# Mutating a nanobody against a Treponema HMA2 domain-containing protein

The target was an HMA2 domain-containing protein from Treponema sp.

Target sequence: MIITSFIPGRVRLRAKIFTDAELYVRAESIFKNSFGNAIKNYEYNPLNGSILIEYDSTKIPLENLMLRQDFFKKLNYQAEHFSAKNRDVIVTMLDELEKLLKEL

Starting nanobody, numbered sequentially along the chain: QVQLQESGGGLVQPGGSLRLSCAASGDISSIQRLGWYRQSPGKQRELVATIFIGDGKDHVYSVKGRFTISRENAKNAWYLQMNSLKPEDTGVYYCHAALRFNRDSWGQGTQVTVSS

In silico complex, binder last:
């Protein structure tokens, strides 16, 4: 996953997993359910997997997320190496992410 | 707010076709993604097809090649064309809209039954 621009309250990122429509829709649902009150708007480009997010940074539990950073590093490694071979691993990790975010 | 109403469900024989329609009213400009989901007995609701609304060009995706999603902007409507229907396609079909500002809208559902 590549962060292509960033300022407080606005981030643009790009990942190959977001060009897979089923994985994107699953990830969208997880983030909306977990951070919906912090997200002001977002834009998605399915052709290149780019997402622009506008958010309220005061509503993001950054310290709680940093305590889980090893999980996010492992997920990012799988997403950077996305292929047919690791797709099922990524699906499983998205289910784990959903459970992790509900505990925050 | 966006309100969604499905139509076009019903009983069809295996191998037949149906066209579902979803009519949208309210804040149409807030819609970023259109979709169809289905729920079979005893299963969770699952994605069938979706349209990502773009500036100038939509991007469409369908889980099954037998199903095609399309939209008609002039009528604020979108459609699910279902061909070569099988008994396992039986279920309640819901239209869905993902809206700006992290909101969703769902229709009430329309029953599709594929049986001899």
């Amino acid at each position: 996953m590549i962060i292509t621009s960033f300022i407080p309250g606005r981030v643009r990122l790009r990942a190959k997993i977001f060009t897979d429509a089923e994985l994107y829709v699953r990830a969208e649902s997880i983030f909306k359910n977990s951070f919906g009150n912090a997200i002001k708007n977002y834009e998605y480009n399915p052709l290149n997997g780019s997402i622009l997010i506008e958010y309220d940074s005061t509503k993001i539990p950054l310290e709680n997320l940093m305590l889980r950073q090893d999980f996010f590093k492992k997920l990012n490694y799988q997403a950077e190496h996305f292929s047919a071979k690791n797709r099922d691993v990524i699906v499983t990790m998205l289910d784990e992410l959903e459970k992790l975010l509900k505990e925050l | 707010q966006v309100q969604l109403q499905e139509s076009g469900g019903g009983l069809v024989q295996p191998g037949g076709s149906l066209r579902l329609s979803c009519a949208a009213s309210g804040d149409i400009s807030s819609i970023q993604r259109l979709g169809w989901y289905r729920q079979s007995p005893g299963k969770q609701r699952e994605l069938v097809a979706t349209i990502f609304i773009g500036d100038g060009k939509d991007h469409v995706y369908s889980v099954k090649g037998r199903f095609t999603i399309s939209r008609e902007n002039a009528k604020n409507a979108w459609y699910l064309q279902m061909n070569s229907l099988k008994p396992e396609d039986t279920g309640v079909y819901y239209c869905h809209a993902a809206l700006r500002f992290n909101r969703d809208s769902w229709g009430q559902g329309t029953q599709v039954t594929v049986s001899s």

All structures and binding effects here came from computation, not measurement.

## The binder's three CDR loops

Round 1 evaluated F to W at position 52 (CDR2) and R to K at position 100 (CDR3). This binder was predicted to bind more weakly than the starting design, our first template. Neither could be placed reliably on the target, so contacts offered no explanation.

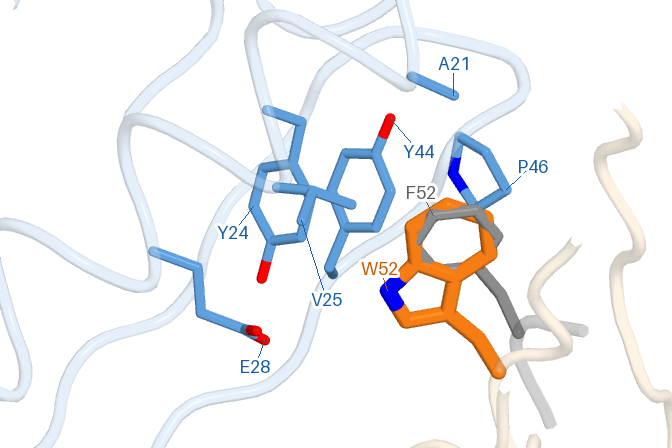
F to W at position 52 near target Y24, Y44 and P46, with old side chains gray, new ones orange and target residues blue. These views use one predicted model apiece and draw its polar contacts as dashes; only those that persist from model to model count as bonds in the text.

In round 2, what R to N at position 33 (CDR1) and F to R at position 52 did to predicted binding was weaken it. A positive charge moved between loops and an aromatic ring disappeared, but the pose stayed uncertain.

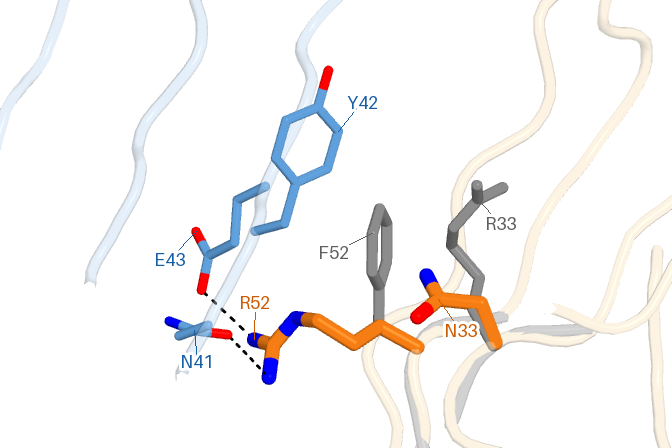
R to N at position 33 and F to R at position 52, overlaid near target N41, Y42 and E43.

Round 3's R to K at position 100 and N to D at position 102 were predicted to reduce affinity. CDR3 gained an acid, with no dependable contacts to interpret.

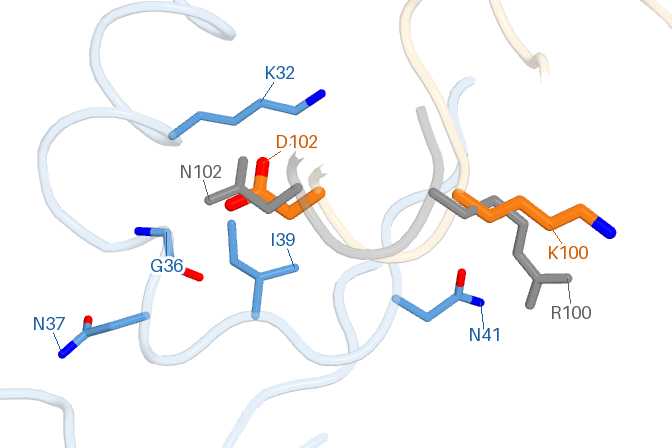
R to K at position 100 and N to D at position 102, near target K32, G36 and I39.

In round 4, F to Y at position 52 and R to S at position 100 made the modelled binder less sticky. Adding hydroxyls and removing a charge left the binding mode unresolved.

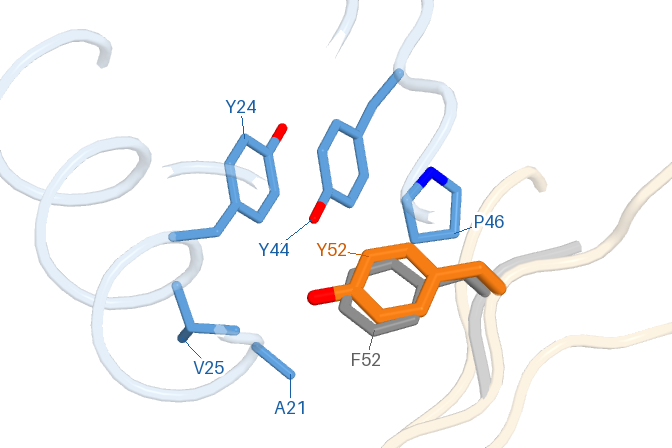
F to Y at position 52, near target Y24, Y44 and P46.

Round 5 tested R to V at position 33 and F to W at position 101. Predicted binding was weaker than the template's, and these greasier loops found no convincing placement.

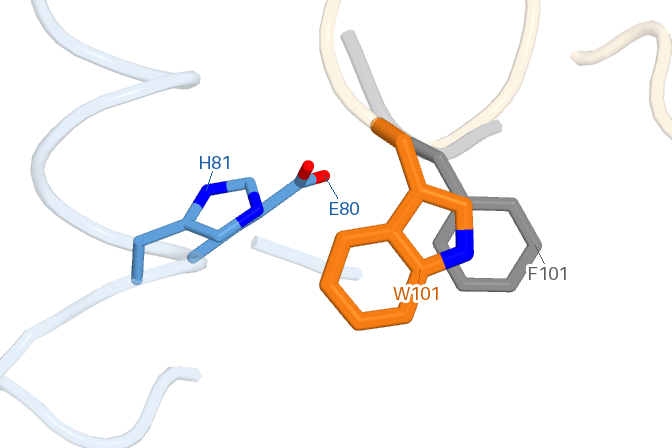
F to W at position 101, overlaid near target E80 and H81.

Round 6's R to Y at position 100 and N to W at position 102 left predicted binding about as it was. Aromatic rings offer surface to bury, but these had no clear site, and the template stayed.

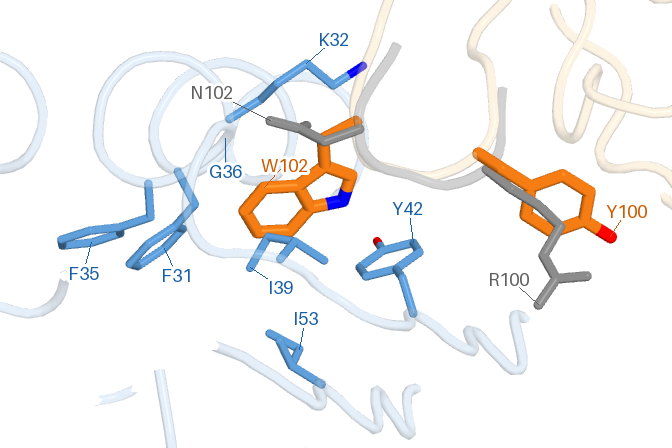
R to Y at position 100 and N to W at position 102, near target F31, K32 and I39.

For round 7, R to L at position 100 and N to D at position 102 were computed to be affinity-reducing. As in round 3, an acid at 102 accompanied a loss, though without a trustworthy pose the cause was unclear.

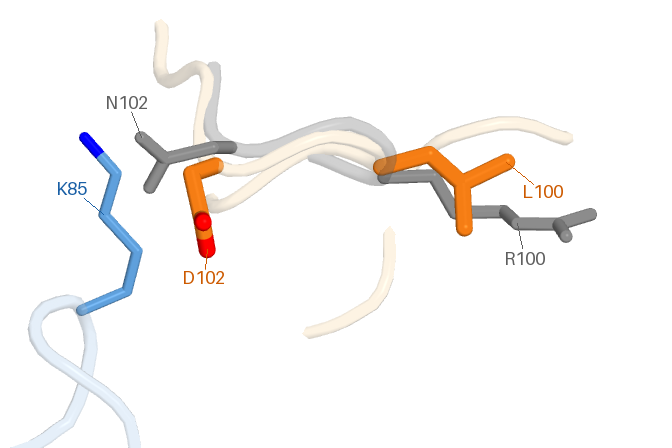
R to L at position 100 and N to D at position 102, overlaid near target K85.

In round 8, N to S at position 102 and R to A at position 103 rendered the modelled binder far stickier, and it became the template. A well-defined pose appeared, yet neither new residue touched the target consistently. Smaller side chains may have let CDR3 settle, or losing the arginine may have eased repulsion from target K32.

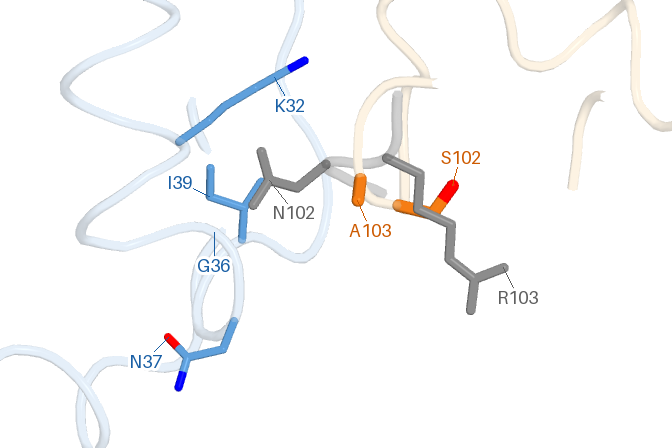
N to S at position 102 and R to A at position 103, near target K32, G36 and I39.

## Around the target's helix face and strand

Round 9 tried F to V at position 52 and D to F at position 104. This binder was predicted to bind far more weakly than the new template. Binder F52 had rested against target A21, Y24, Y44 and P46, while binder D104 formed a salt bridge with target K32, despite lying near the like-charged E28. The variant had no reliable pose, perhaps because valine was too short for that patch, phenylalanine could not pair with lysine, or both.

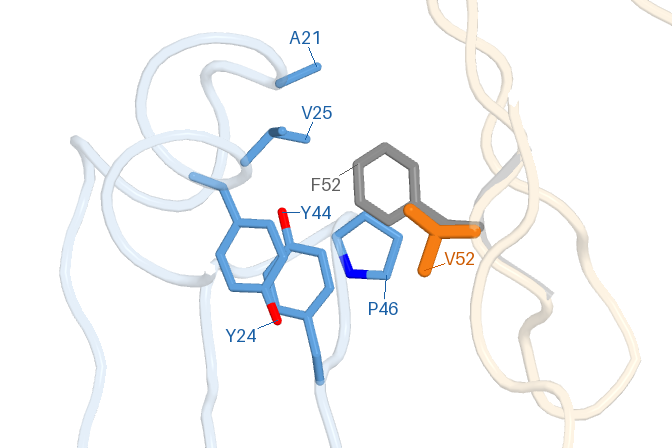
F to V at position 52, overlaid on the template's pose near target Y24, Y44 and P46.

In round 10, Q to F at position 32 and D to I at position 104 sharply weakened predicted binding. Binder Q32 had hydrogen-bonded to the backbone of target Y42, which a phenylalanine side chain cannot do. The salt bridge from D104 was removed too, and the pose became uncertain.

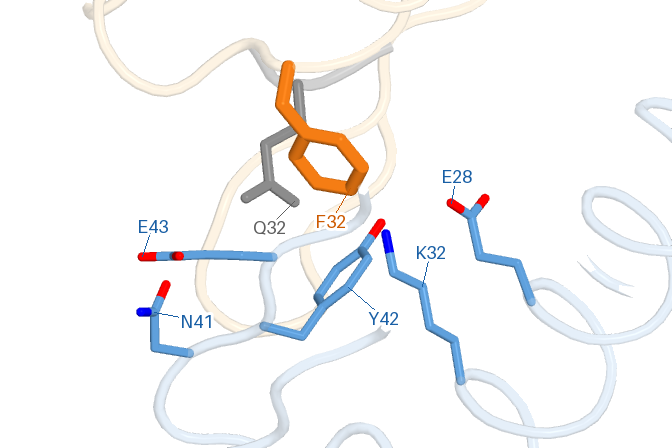
Q to F at position 32, overlaid on the template's pose near target N41, Y42 and E43.

Round 11's R to D at position 33 and A to M at position 98 were predicted to cut affinity heavily. Binder R33 had lain against target V25 and formed a salt bridge with E28, so reversing its charge plausibly turned attraction into repulsion. Binder A98 had only grazed target E28 and K32, and methionine may have crowded them. No credible pose remained.

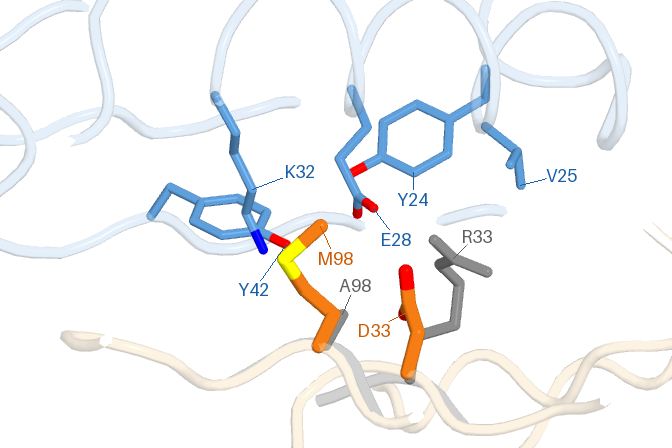
R to D at position 33 and A to M at position 98, overlaid on the template's pose near target V25, E28 and K32.

In round 12, F to I at position 101 and D to W at position 104 left the modelled binder much less sticky. Binder F101 had leaned on target N41, whereas isoleucine merely brushed I39 and K40. The tryptophan packed against target E28, S29 and K32, but gave up the salt bridge. Extra bulk on this polar surface apparently did not make up for what was lost.

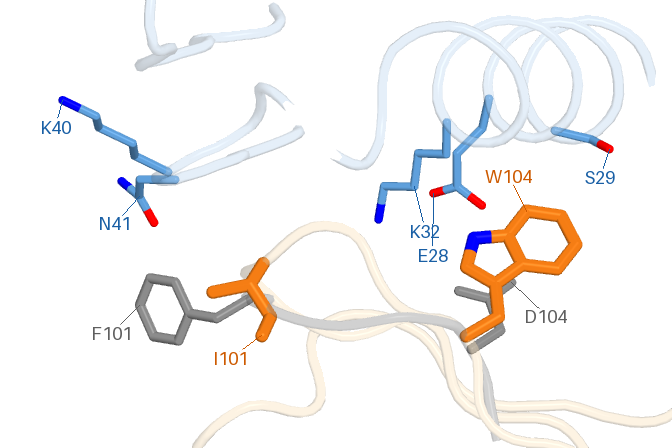
F to I at position 101 and D to W at position 104, near target E28, K32 and N41.

Round 13 evaluated F to W at position 52 and F to P at position 101. This binder was predicted to bind more strongly and became the template. The larger ring at 52 kept phenylalanine's contacts and added target V25, while position 101 shifted from target N41 to K40. Binder S102 now touched target K32 and I39 and hydrogen-bonded to the backbone of G36, suggesting that proline had reshaped the loop. Binder D104 lost both its salt bridge and its unfavorable closeness to E28.

W52 had also appeared in round 1, with another partner mutation and no settled pose, so its value may depend on context.

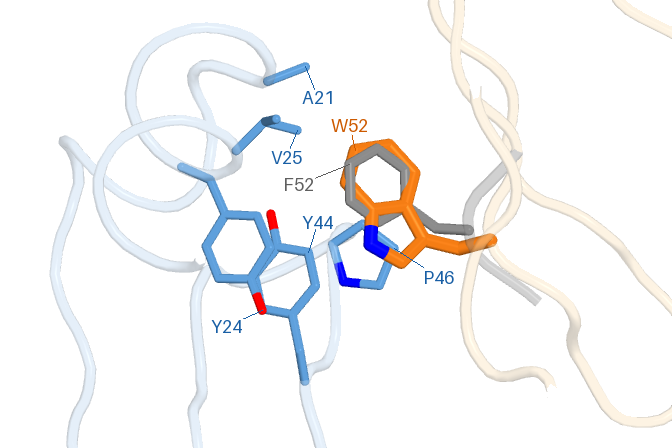
F to W at position 52, near target Y24, V25, Y44 and P46.

## CDR2 and CDR3 at either end of the target's strand

In round 14, T to V at position 50 and S to Y at position 102 greatly weakened predicted binding. Either residue at 50 only skimmed target V25. Tyrosine at 102 still touched target G36 and I39, but lost serine's backbone hydrogen bond and its contact with K32. Binder R33 and W52 both slipped off V25, while binder L47 reached target E22. The bulky ring may have tilted the binder, though the valine could have contributed.

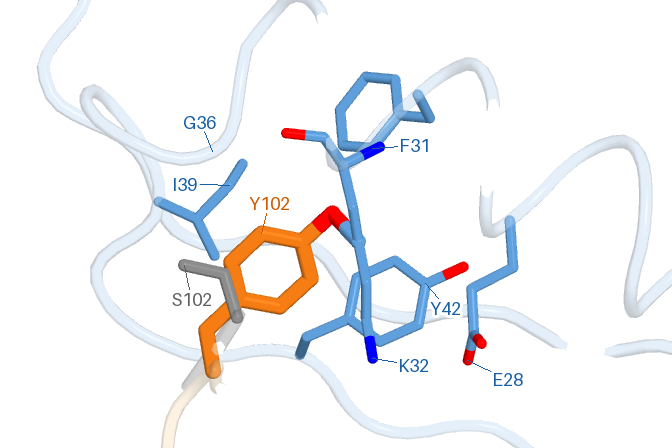
S to Y at position 102, near target K32, G36 and I39.

Round 15's Q to M at position 32 and A to K at position 98 were computed to be strongly affinity-reducing, and the pose was no longer dependable. Methionine could not replace glutamine's hydrogen bond to target Y42. Lysine put a long, positive side chain where alanine had sat near target E28 and K32, possibly crowding them or repelling K32.

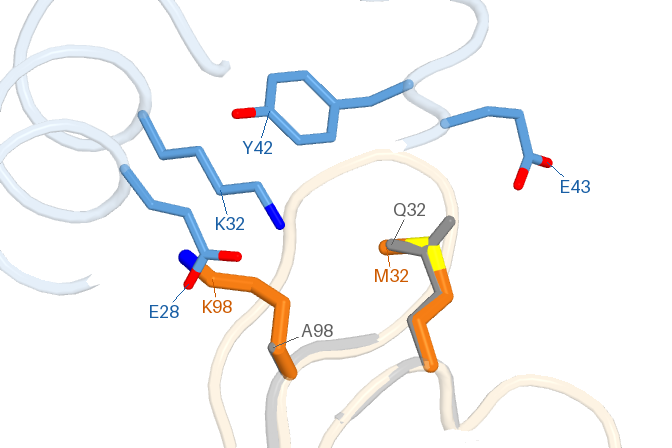
Q to M at position 32 and A to K at position 98, overlaid on the template's pose near target E28, K32 and Y42.

In round 16, W to M at position 52 and G to Y at position 54 made the modelled binder stickier, and both were kept. Methionine held on to target A21, Y44 and P46 but released Y24 and V25. Where glycine had made no lasting contact, tyrosine lay against target E43, N45 and P46 and hydrogen-bonded to N45. That new surface may have outweighed the lost packing.

Elsewhere, binder Q32 packed against target Y42, and the backbone of binder A103 hydrogen-bonded to target K32. Binder R100 lost a salt bridge with target E43, and binder D104 moved back near E28.

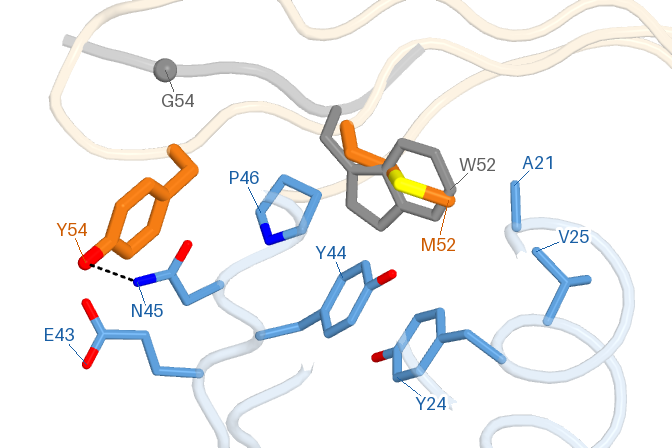
W to M at position 52 and G to Y at position 54, near target E43, Y44, N45 and P46.

## The whole interface

The best design came from round 16. It carried M52, Y54, P101, S102 and A103, had a confidently modelled interface, and was predicted to bind far more strongly than the start.

Final sequence: QVQLQESGGGLVQPGGSLRLSCAASGDISSIQRLGWYRQSPGKQRELVATIMIYDGKDHVYSVKGRFTISRENAKNAWYLQMNSLKPEDTGVYYCHAALRPSADSWGQGTQVTVSS

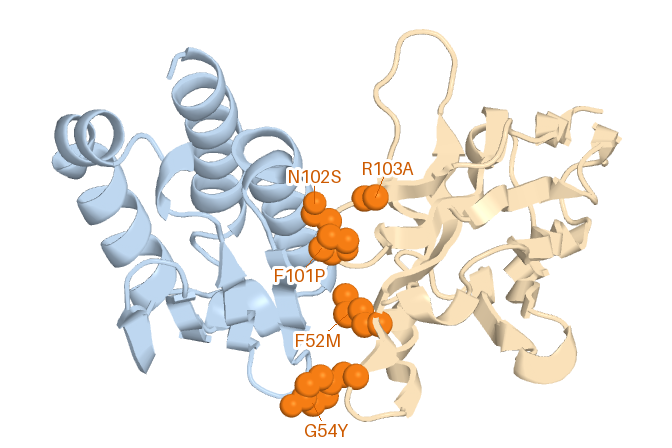
The final complex, with the target pale blue, the binder pale orange and side chains that differ from the start as orange spheres.

Mutations always came in pairs, so preferences at single positions are inferences. In CDR2, the predictions favor a sizeable hydrophobic side chain at 52 against target A21, Y44 and P46, and a hydrogen-bonding aromatic at 54 beside target N45. Nearby, binder H59 covered target P46 and L47, framework Y61 and V63 met target E22, and the binder's own L47 touched target V25.

In CDR1, they favor glutamine at 32 for target Y42 and a positive arginine at 33 for target E28. In CDR3, they favor compact residues: proline at 101 against target K40, serine at 102 for the backbone of G36, and alanine at 103. An acid also suited 104, where D104 paired with target K32 in the final model despite the nearby E28.

The changes to avoid are those that accompanied large predicted losses: hydrophobic replacements for Q32 or D104, an acid at 33, long side chains at 98, and valine at 52 or tyrosine at 102.